Engineer: The target is a YceI family protein from Ekhidna sp.

Target sequence: MALYIRVVLLLFITNSAYAQLHFHPERSSMKITGTSSLHDWEMTVNEFNVTGVITHTQVQNLKATIKAKSMESGKSIMDDKAYDAVQADDYPEIIFSAKTLQISGNSIVGKGNLVIGGESRVIDLDAVIVKSGTEMQIQGKVPLKMSDFNITPPTAMFGTLKTGDEVVIHYDIFLTK

Starting minibinder: DALAGDLTPAERRLYRESQREIPLNDEDEYIARFPPPVRERLRAMPTDTPEGREFQRNMIRMLLILHQ

Predicted starting complex, target first:
Amino acid sequence: MALYIRVVLLLFITNSAYAQLHFHPERSSMKITGTSSLHDWEMTVNEFNVTGVITHTQVQNLKATIKAKSMESGKSIMDDKAYDAVQADDYPEIIFSAKTLQISGNSIVGKGNLVIGGESRVIDLDAVIVKSGTEMQIQGKVPLKMSDFNITPPTAMFGTLKTGDEVVIHYDIFLTK
Amino acid sequence: DALAGDLTPAERRLYRESQREIPLNDEDEYIARFPPPVRERLRAMPTDTPEGREFQRNMIRMLLILHQ
């Protein structure tokens, strides 16, 4: 009896070492920054989701899904330009996926596919684990060019307002195991 | 054909907002507040007619709202 219970507990402990990630959307944030002829700009991503499995050495089957029309700048003219640029009516979600990312110290690194407006590109992910334990906090940046996804940087005001090609996605993600 | 389809619905809303909320008295002073790429484009607009001057004024008004 006692030996059987100890063996069963060891099996439960080893099985619990491989955990589905629980994403906390209210504590997490994602922002997109860029430049323009008038000023630097920022959009908040108000609806996104993250799923995956974590072990001691890897993040597996990671999927991050962004609702394109949840991007908000506080100015409707900018929001509308962003939605058109990513073709949000036809492609309502921006999706990042990675089969396997490596955990090394406080770094999560690897490659994944980013799909924007129906264009898929392999990108490098290099994230930092800033807090670990029962709760994890993961931060990182994804620098990219709109032109790499066949997106022409938007203009407005008869070309007086021109956006730069380079954008950066910033994420600060809270998860529990 | 210069005026056909020139403003999006969002730009037209901004235009209407700019007409009501930001009076403009000195174009050169306001233009000087913008970064060089915007300032240079505004200064290149033709203002030798009343229509051209009013177009420039409207661009300045809308940009002032966006710059805030």

Where does the binder sit?

Analyst: Against the target's loops around Leu38 and Met157 to Thr160, and a helical stretch carrying Ile77, Asp80 and Lys81. All structures and binding changes here come from computational modelling, not measurement.

Engineer: The first trial is L7G/I65Y. The binder's loop residue Leu7 rests on the target's Phe158, while Ile65 in helix 5 grazes its Lys75. Does this weaken predicted binding?

Analyst: Yes, it does, and no reliable bound pose emerges. Glycine removes a hydrophobic contact and tyrosine adds bulk, so either could be responsible. The starting design remains the parent.

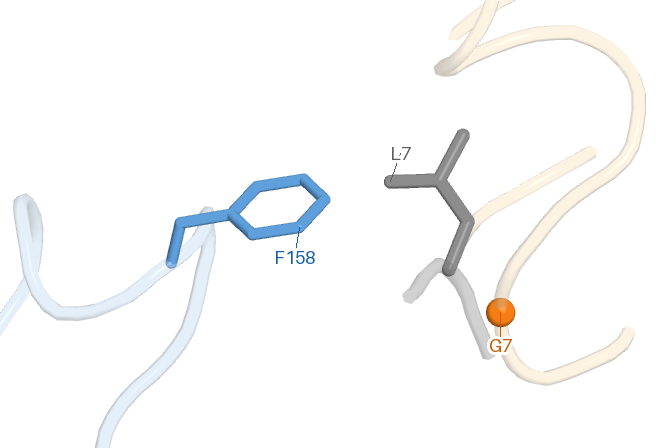
L7G near the target's Phe158, with the old side chain gray, the new one orange and target residues blue. Throughout, dashed lines are the polar contacts of just the one model drawn; the text goes by what most predictions agree on, which may be fewer bonds.

Engineer: The binder's Leu63, in helix 5, contacts the target's Leu38, Met157 and Thr160. Is L63H a gain, a loss or neutral?

Analyst: A predicted loss, with no dependable pose, so it is dropped. A polar ring probably fits poorly in this largely hydrophobic patch.

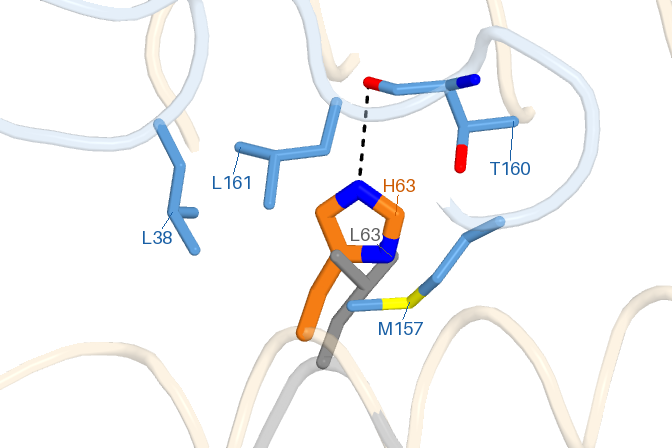
L63H with the target's Leu38, Met157, Thr160 and Leu161.

Engineer: Leu3 in the binder's first helix has no steady contact, and His67 in helix 5 touches the target's Leu38. How is binding affected by L3F/H67L?

Analyst: Positively, in the prediction, and this becomes the parent. Phe3 reaches the target's Phe158, and Leu67 lies against Leu38. The binder's Met59 also picks up Thr160, and its Leu66 picks up Leu38. Better hydrophobic coverage plausibly helps, though neither mutation can be credited alone.

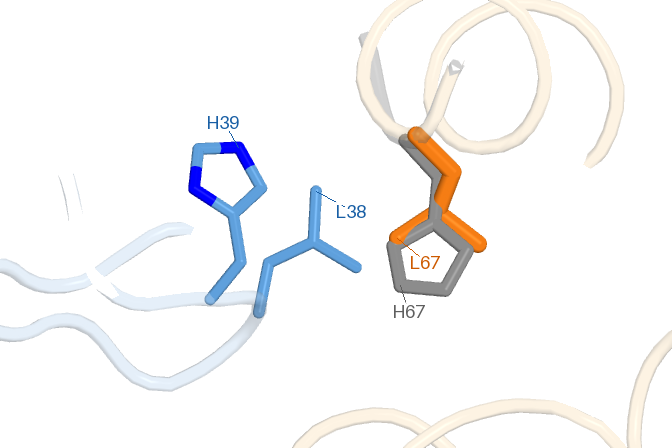
H67L beside the target's Leu38 and His39.

Engineer: The binder's loop residue Pro35 and helix 5 residue Leu66 both touch the target's Leu38. Leu66 also meets Lys75, with a backbone hydrogen bond. Should I expect P35G/L66Q to boost binding?

Analyst: No, expect a steep decline, with no trustworthy pose. Glycine may loosen the loop, while glutamine puts a polar group against a hydrophobic residue. The parent stays.

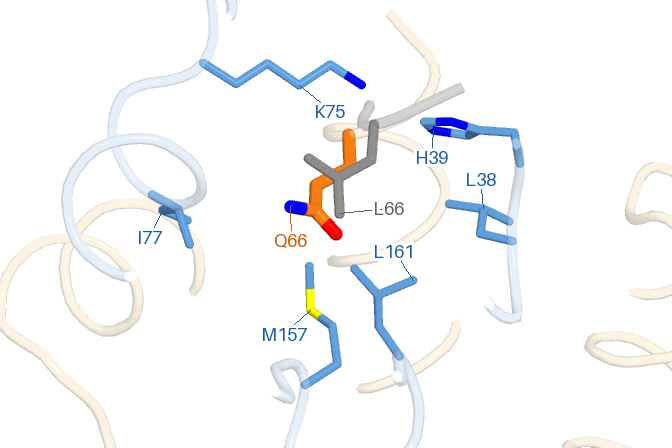
L66Q among the target's Leu38, His39, Lys75, Ile77, Met157 and Leu161.

Engineer: Met59 in the binder's helix 5 contacts the target's Met157, Phe158 and Thr160. Does M59L weaken binding?

Analyst: No, it is predicted to strengthen it, giving a new parent. Leu59 keeps Met157 and Phe158 but not Thr160. The binder's Glu11 gains a salt bridge to Lys81, its Leu66 reaches Met157, and its Arg41 trades a hydrogen bond to Thr160 for one to the Gly159 backbone. The less flexible leucine may let the interface settle better.

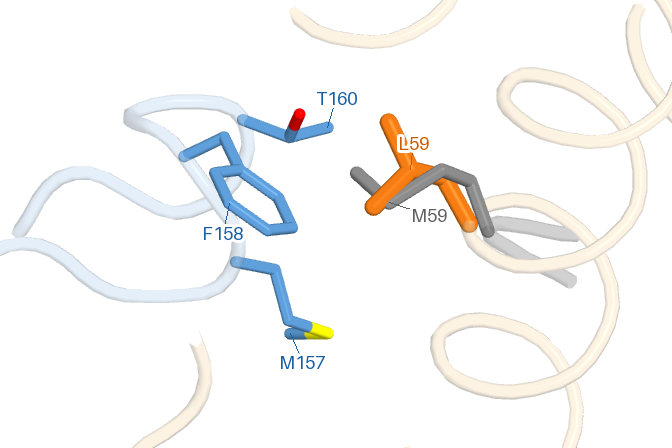
M59L with the target's Met157, Phe158 and Thr160.

Engineer: Besides that salt bridge, Glu11 in the binder's helix 2 touches the target's Ile77 and Ala156 and hydrogen-bonds to the Met157 backbone. How would you label E11L?

Analyst: As a predicted loss, so it is not kept. Leu11 sits against Ile77 and Met157 but can make neither polar interaction. The binder's Asp6 and Leu7 also leave Phe158. New contacts elsewhere, including its Leu14 on Met157, apparently don't compensate.

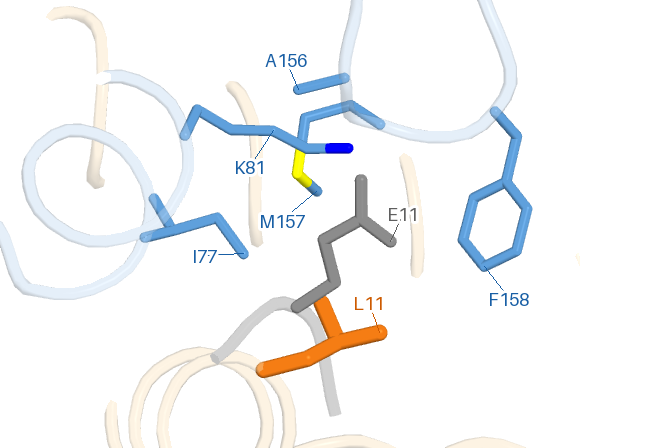
E11L with the target's Ile77, Lys81, Ala156, Met157 and Phe158.

Engineer: And how is binding affected by E11S, replacing that same glutamate?

Analyst: Negatively, the model says, and Glu11 stays. Serine only brushes the target's Ile77 and Met157. The binder's Asp6 leaves Phe158, though its Arg41 regains the Thr160 hydrogen bond. Taken with leucine, this suggests the position needs glutamate's reach and charge.

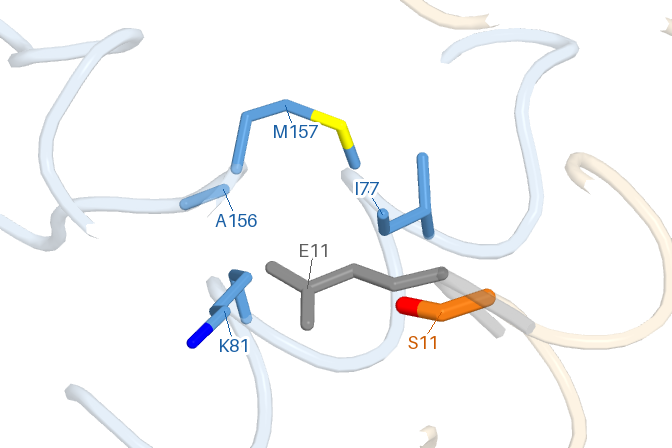
E11S with the target's Ile77, Lys81, Ala156 and Met157.

Engineer: Arg41 in the binder's helix 4 hydrogen-bonds to the target's backbone at Phe158 and Gly159 and lies along Gly159 and Thr160, near the like-charged Lys162. Should I expect a boost from R41T?

Analyst: No, expect a decline, leaving the parent unchanged. Threonine keeps only Thr160, and the binder also loses its Glu11 salt bridge and its Leu63 contact with Thr160. The backbone hydrogen bonds seem to outweigh any repulsion from Lys162.

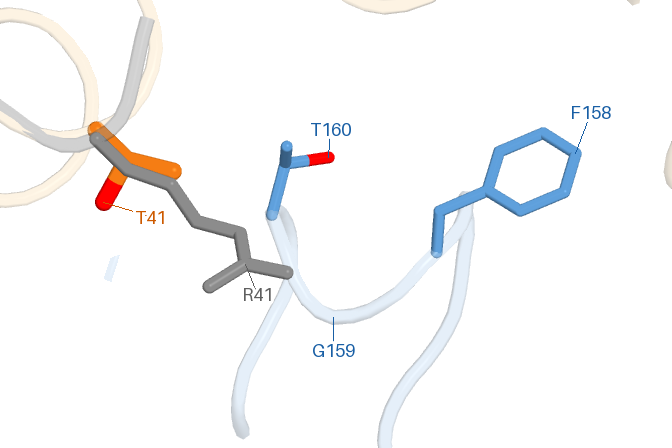
R41T beside the target's Phe158, Gly159 and Thr160.

Engineer: The binder's Ala10, in helix 2, sits against the target's Ile77 and Asp80. Does A10E weaken binding?

Analyst: Yes, by prediction, so it is set aside. Glu10 keeps both contacts but brings a negative charge close to Asp80, and the binder's Arg13 loses its salt bridge there. Repulsion is the likely cause.

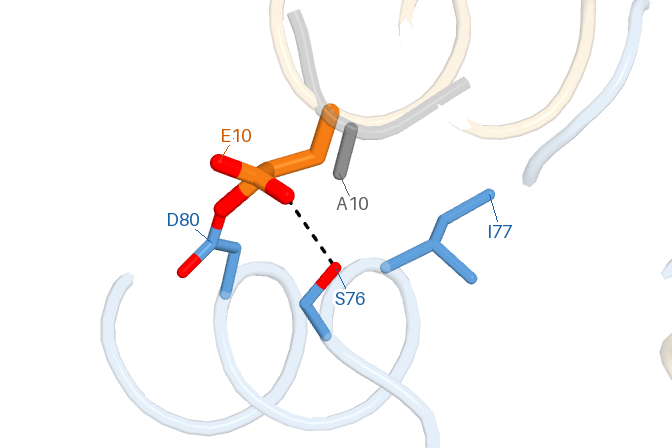
A10E with the target's Ser76, Ile77 and Asp80.

Engineer: R13A replaces that helix 2 arginine paired with the target's Asp80. Gain, loss or neutral?

Analyst: A computed loss, and Arg13 is retained. Alanine makes no lasting contact, and the binder's Glu11 loses its bridge to Lys81 too. The two charge pairs may steady this helix together.

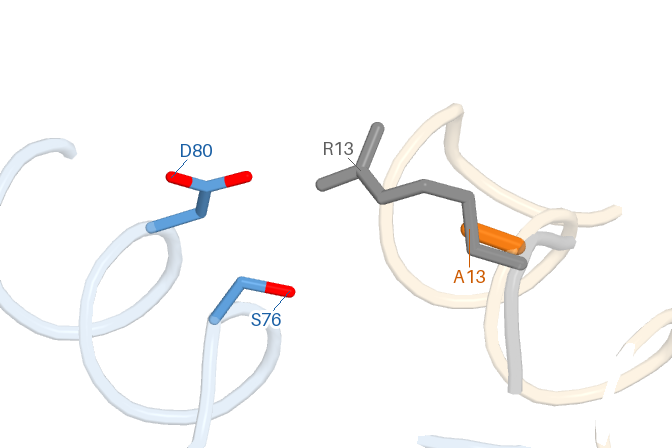
R13A near the target's Ser76 and Asp80.

Engineer: Asp6 in the binder's helix 1 touches the target's Phe158, and Ala10 still meets Ile77 and Asp80. What does D6G/A10S do to binding?

Analyst: It is predicted to improve it, and the pair joins the parent. Ser10 keeps both contacts without adding charge, while Gly6 only skims Phe158. The binder's Leu59 loses Phe158, and its Arg41 loses the Gly159 hydrogen bond. These contacts don't explain the gain, and the two mutations' effects can't be separated.

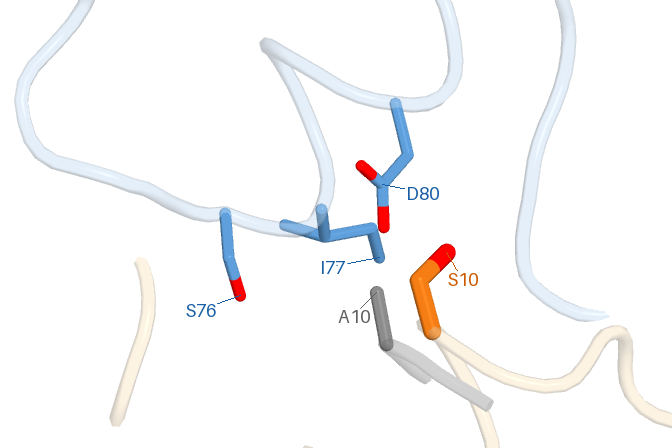
A10S with the target's Ser76, Ile77 and Asp80.

Engineer: The binder's Glu11 retains its packing and both polar interactions, and its Leu59 rests on the target's Met157. Should I expect E11I/L59Y to boost binding?

Analyst: No, expect a large drop, with no convincing pose. Isoleucine lacks glutamate's charge, as leucine and serine do, and tyrosine may crowd the target's loop. The parent stands.

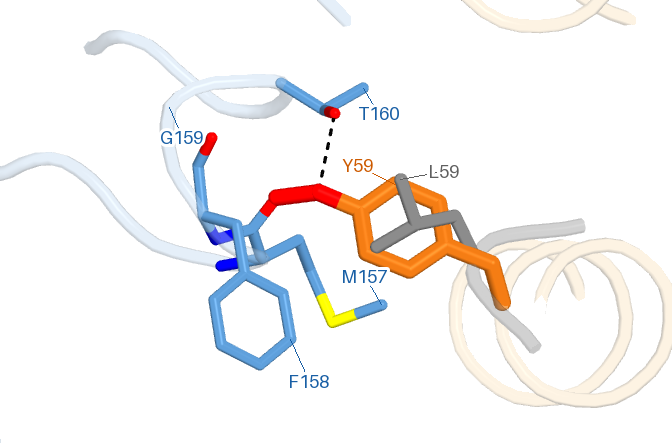
L59Y with the target's Met157, Phe158, Gly159 and Thr160.

Engineer: The binder's Arg41 still bonds to the target's Phe158 backbone and lies along Gly159 and Thr160, while its Leu63 spans Leu38, Met157 and Thr160. Does R41K/L63Q weaken binding?

Analyst: Yes, greatly, in the model, so both are discarded. Lys41 finds no steady partner, suggesting that positive charge alone can't replace arginine's hydrogen-bonding group. Gln63 keeps Leu38 and Met157 but loses Thr160, and is polar for that patch. Either or both could matter.

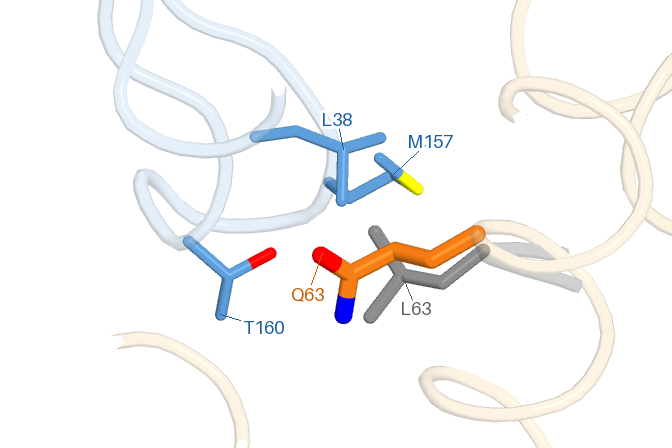
L63Q with the target's Leu38, Met157 and Thr160.

Engineer: D1S/L63H changes the same leucine along with the binder's first residue, which has no stable contact. What label does it get?

Analyst: A large predicted loss, without a credible pose, and it is not kept. Histidine is the likelier cause, since L63H alone also hurts in the starting design.

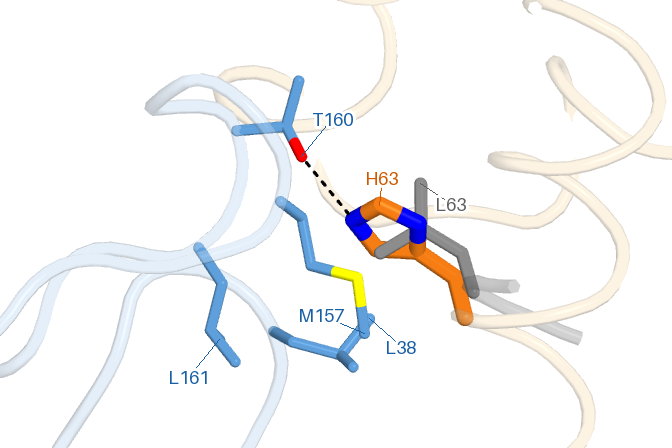
L63H among the target's Leu38, Met157, Thr160 and Leu161.

Engineer: The binder's Leu7 lies on the target's Phe158, and its Leu66 touches Leu38 and Lys75, with a backbone hydrogen bond to the latter. How is binding affected by L7K/L66P?

Analyst: Very negatively, by prediction, and the pose is uncertain, so the parent holds. Lysine puts a charge in place of a hydrophobic contact, and proline probably distorts the end of helix 5.

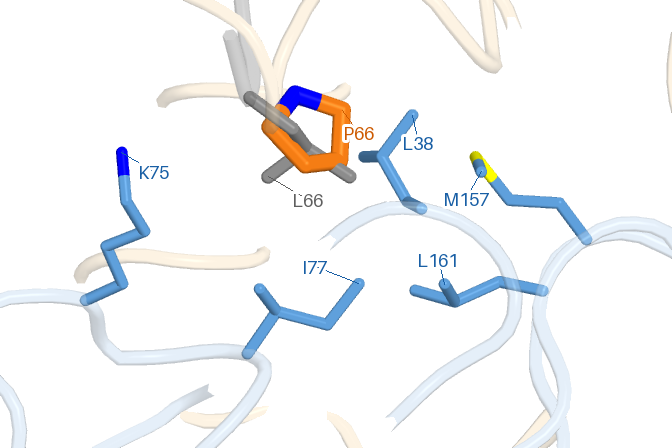
L66P laid onto the earlier design's pose, with the target's Leu38, Lys75, Ile77, Met157 and Leu161.

Engineer: The binder's Gly6 skims the target's Phe158, and its Pro35 touches Leu38. Should I expect G6L/P35W to boost binding?

Analyst: No, expect a sharp fall, with no well-defined pose, so neither is adopted. Both add bulk that may not fit, and losing proline could reshape the binder's loop.

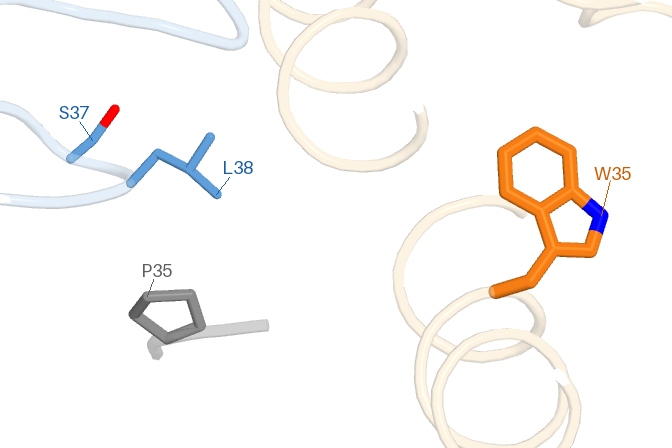
P35W laid onto the earlier design's pose, beside the target's Ser37 and Leu38.

Engineer: Which design comes out best?

Analyst: The one carrying L3F/D6G/A10S/M59L/H67L. It is predicted to bind far better than the start, with a confidently modelled interface.

Final sequence: DAFAGGLTPSERRLYRESQREIPLNDEDEYIARFPPPVRERLRAMPTDTPEGREFQRNLIRMLLILLQ

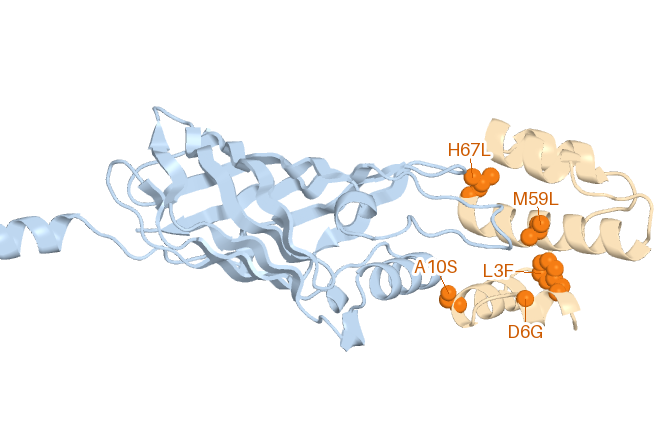
The final complex, with the target pale blue, the binder pale orange and side chains that differ from the start as orange spheres.

Engineer: So what does this target want from a binder?

Analyst: The predictions favor hydrophobic cover for three target residues. Phe158 takes the binder's Phe3, Leu7 and Phe55. Met157 takes Leu59, Met62 and Leu63. Leu38 takes Pro35, Val38, Leu63, Leu66 and Leu67.

Around these, they favor specific polar partners: the binder's Glu11 for Lys81 and the Met157 backbone, Arg13 for Asp80, and Arg41 for the Phe158 backbone. Binder position 10 appears to suit a small, uncharged side chain.

They argue against an acid facing the target's Asp80, polar replacements for the binder's Leu63, and giving up any of those three charged side chains. Replacing Leu7, Pro35 or Leu66, or adding bulk at binder positions 6 or 59, also looks risky, though that evidence comes only from paired mutations.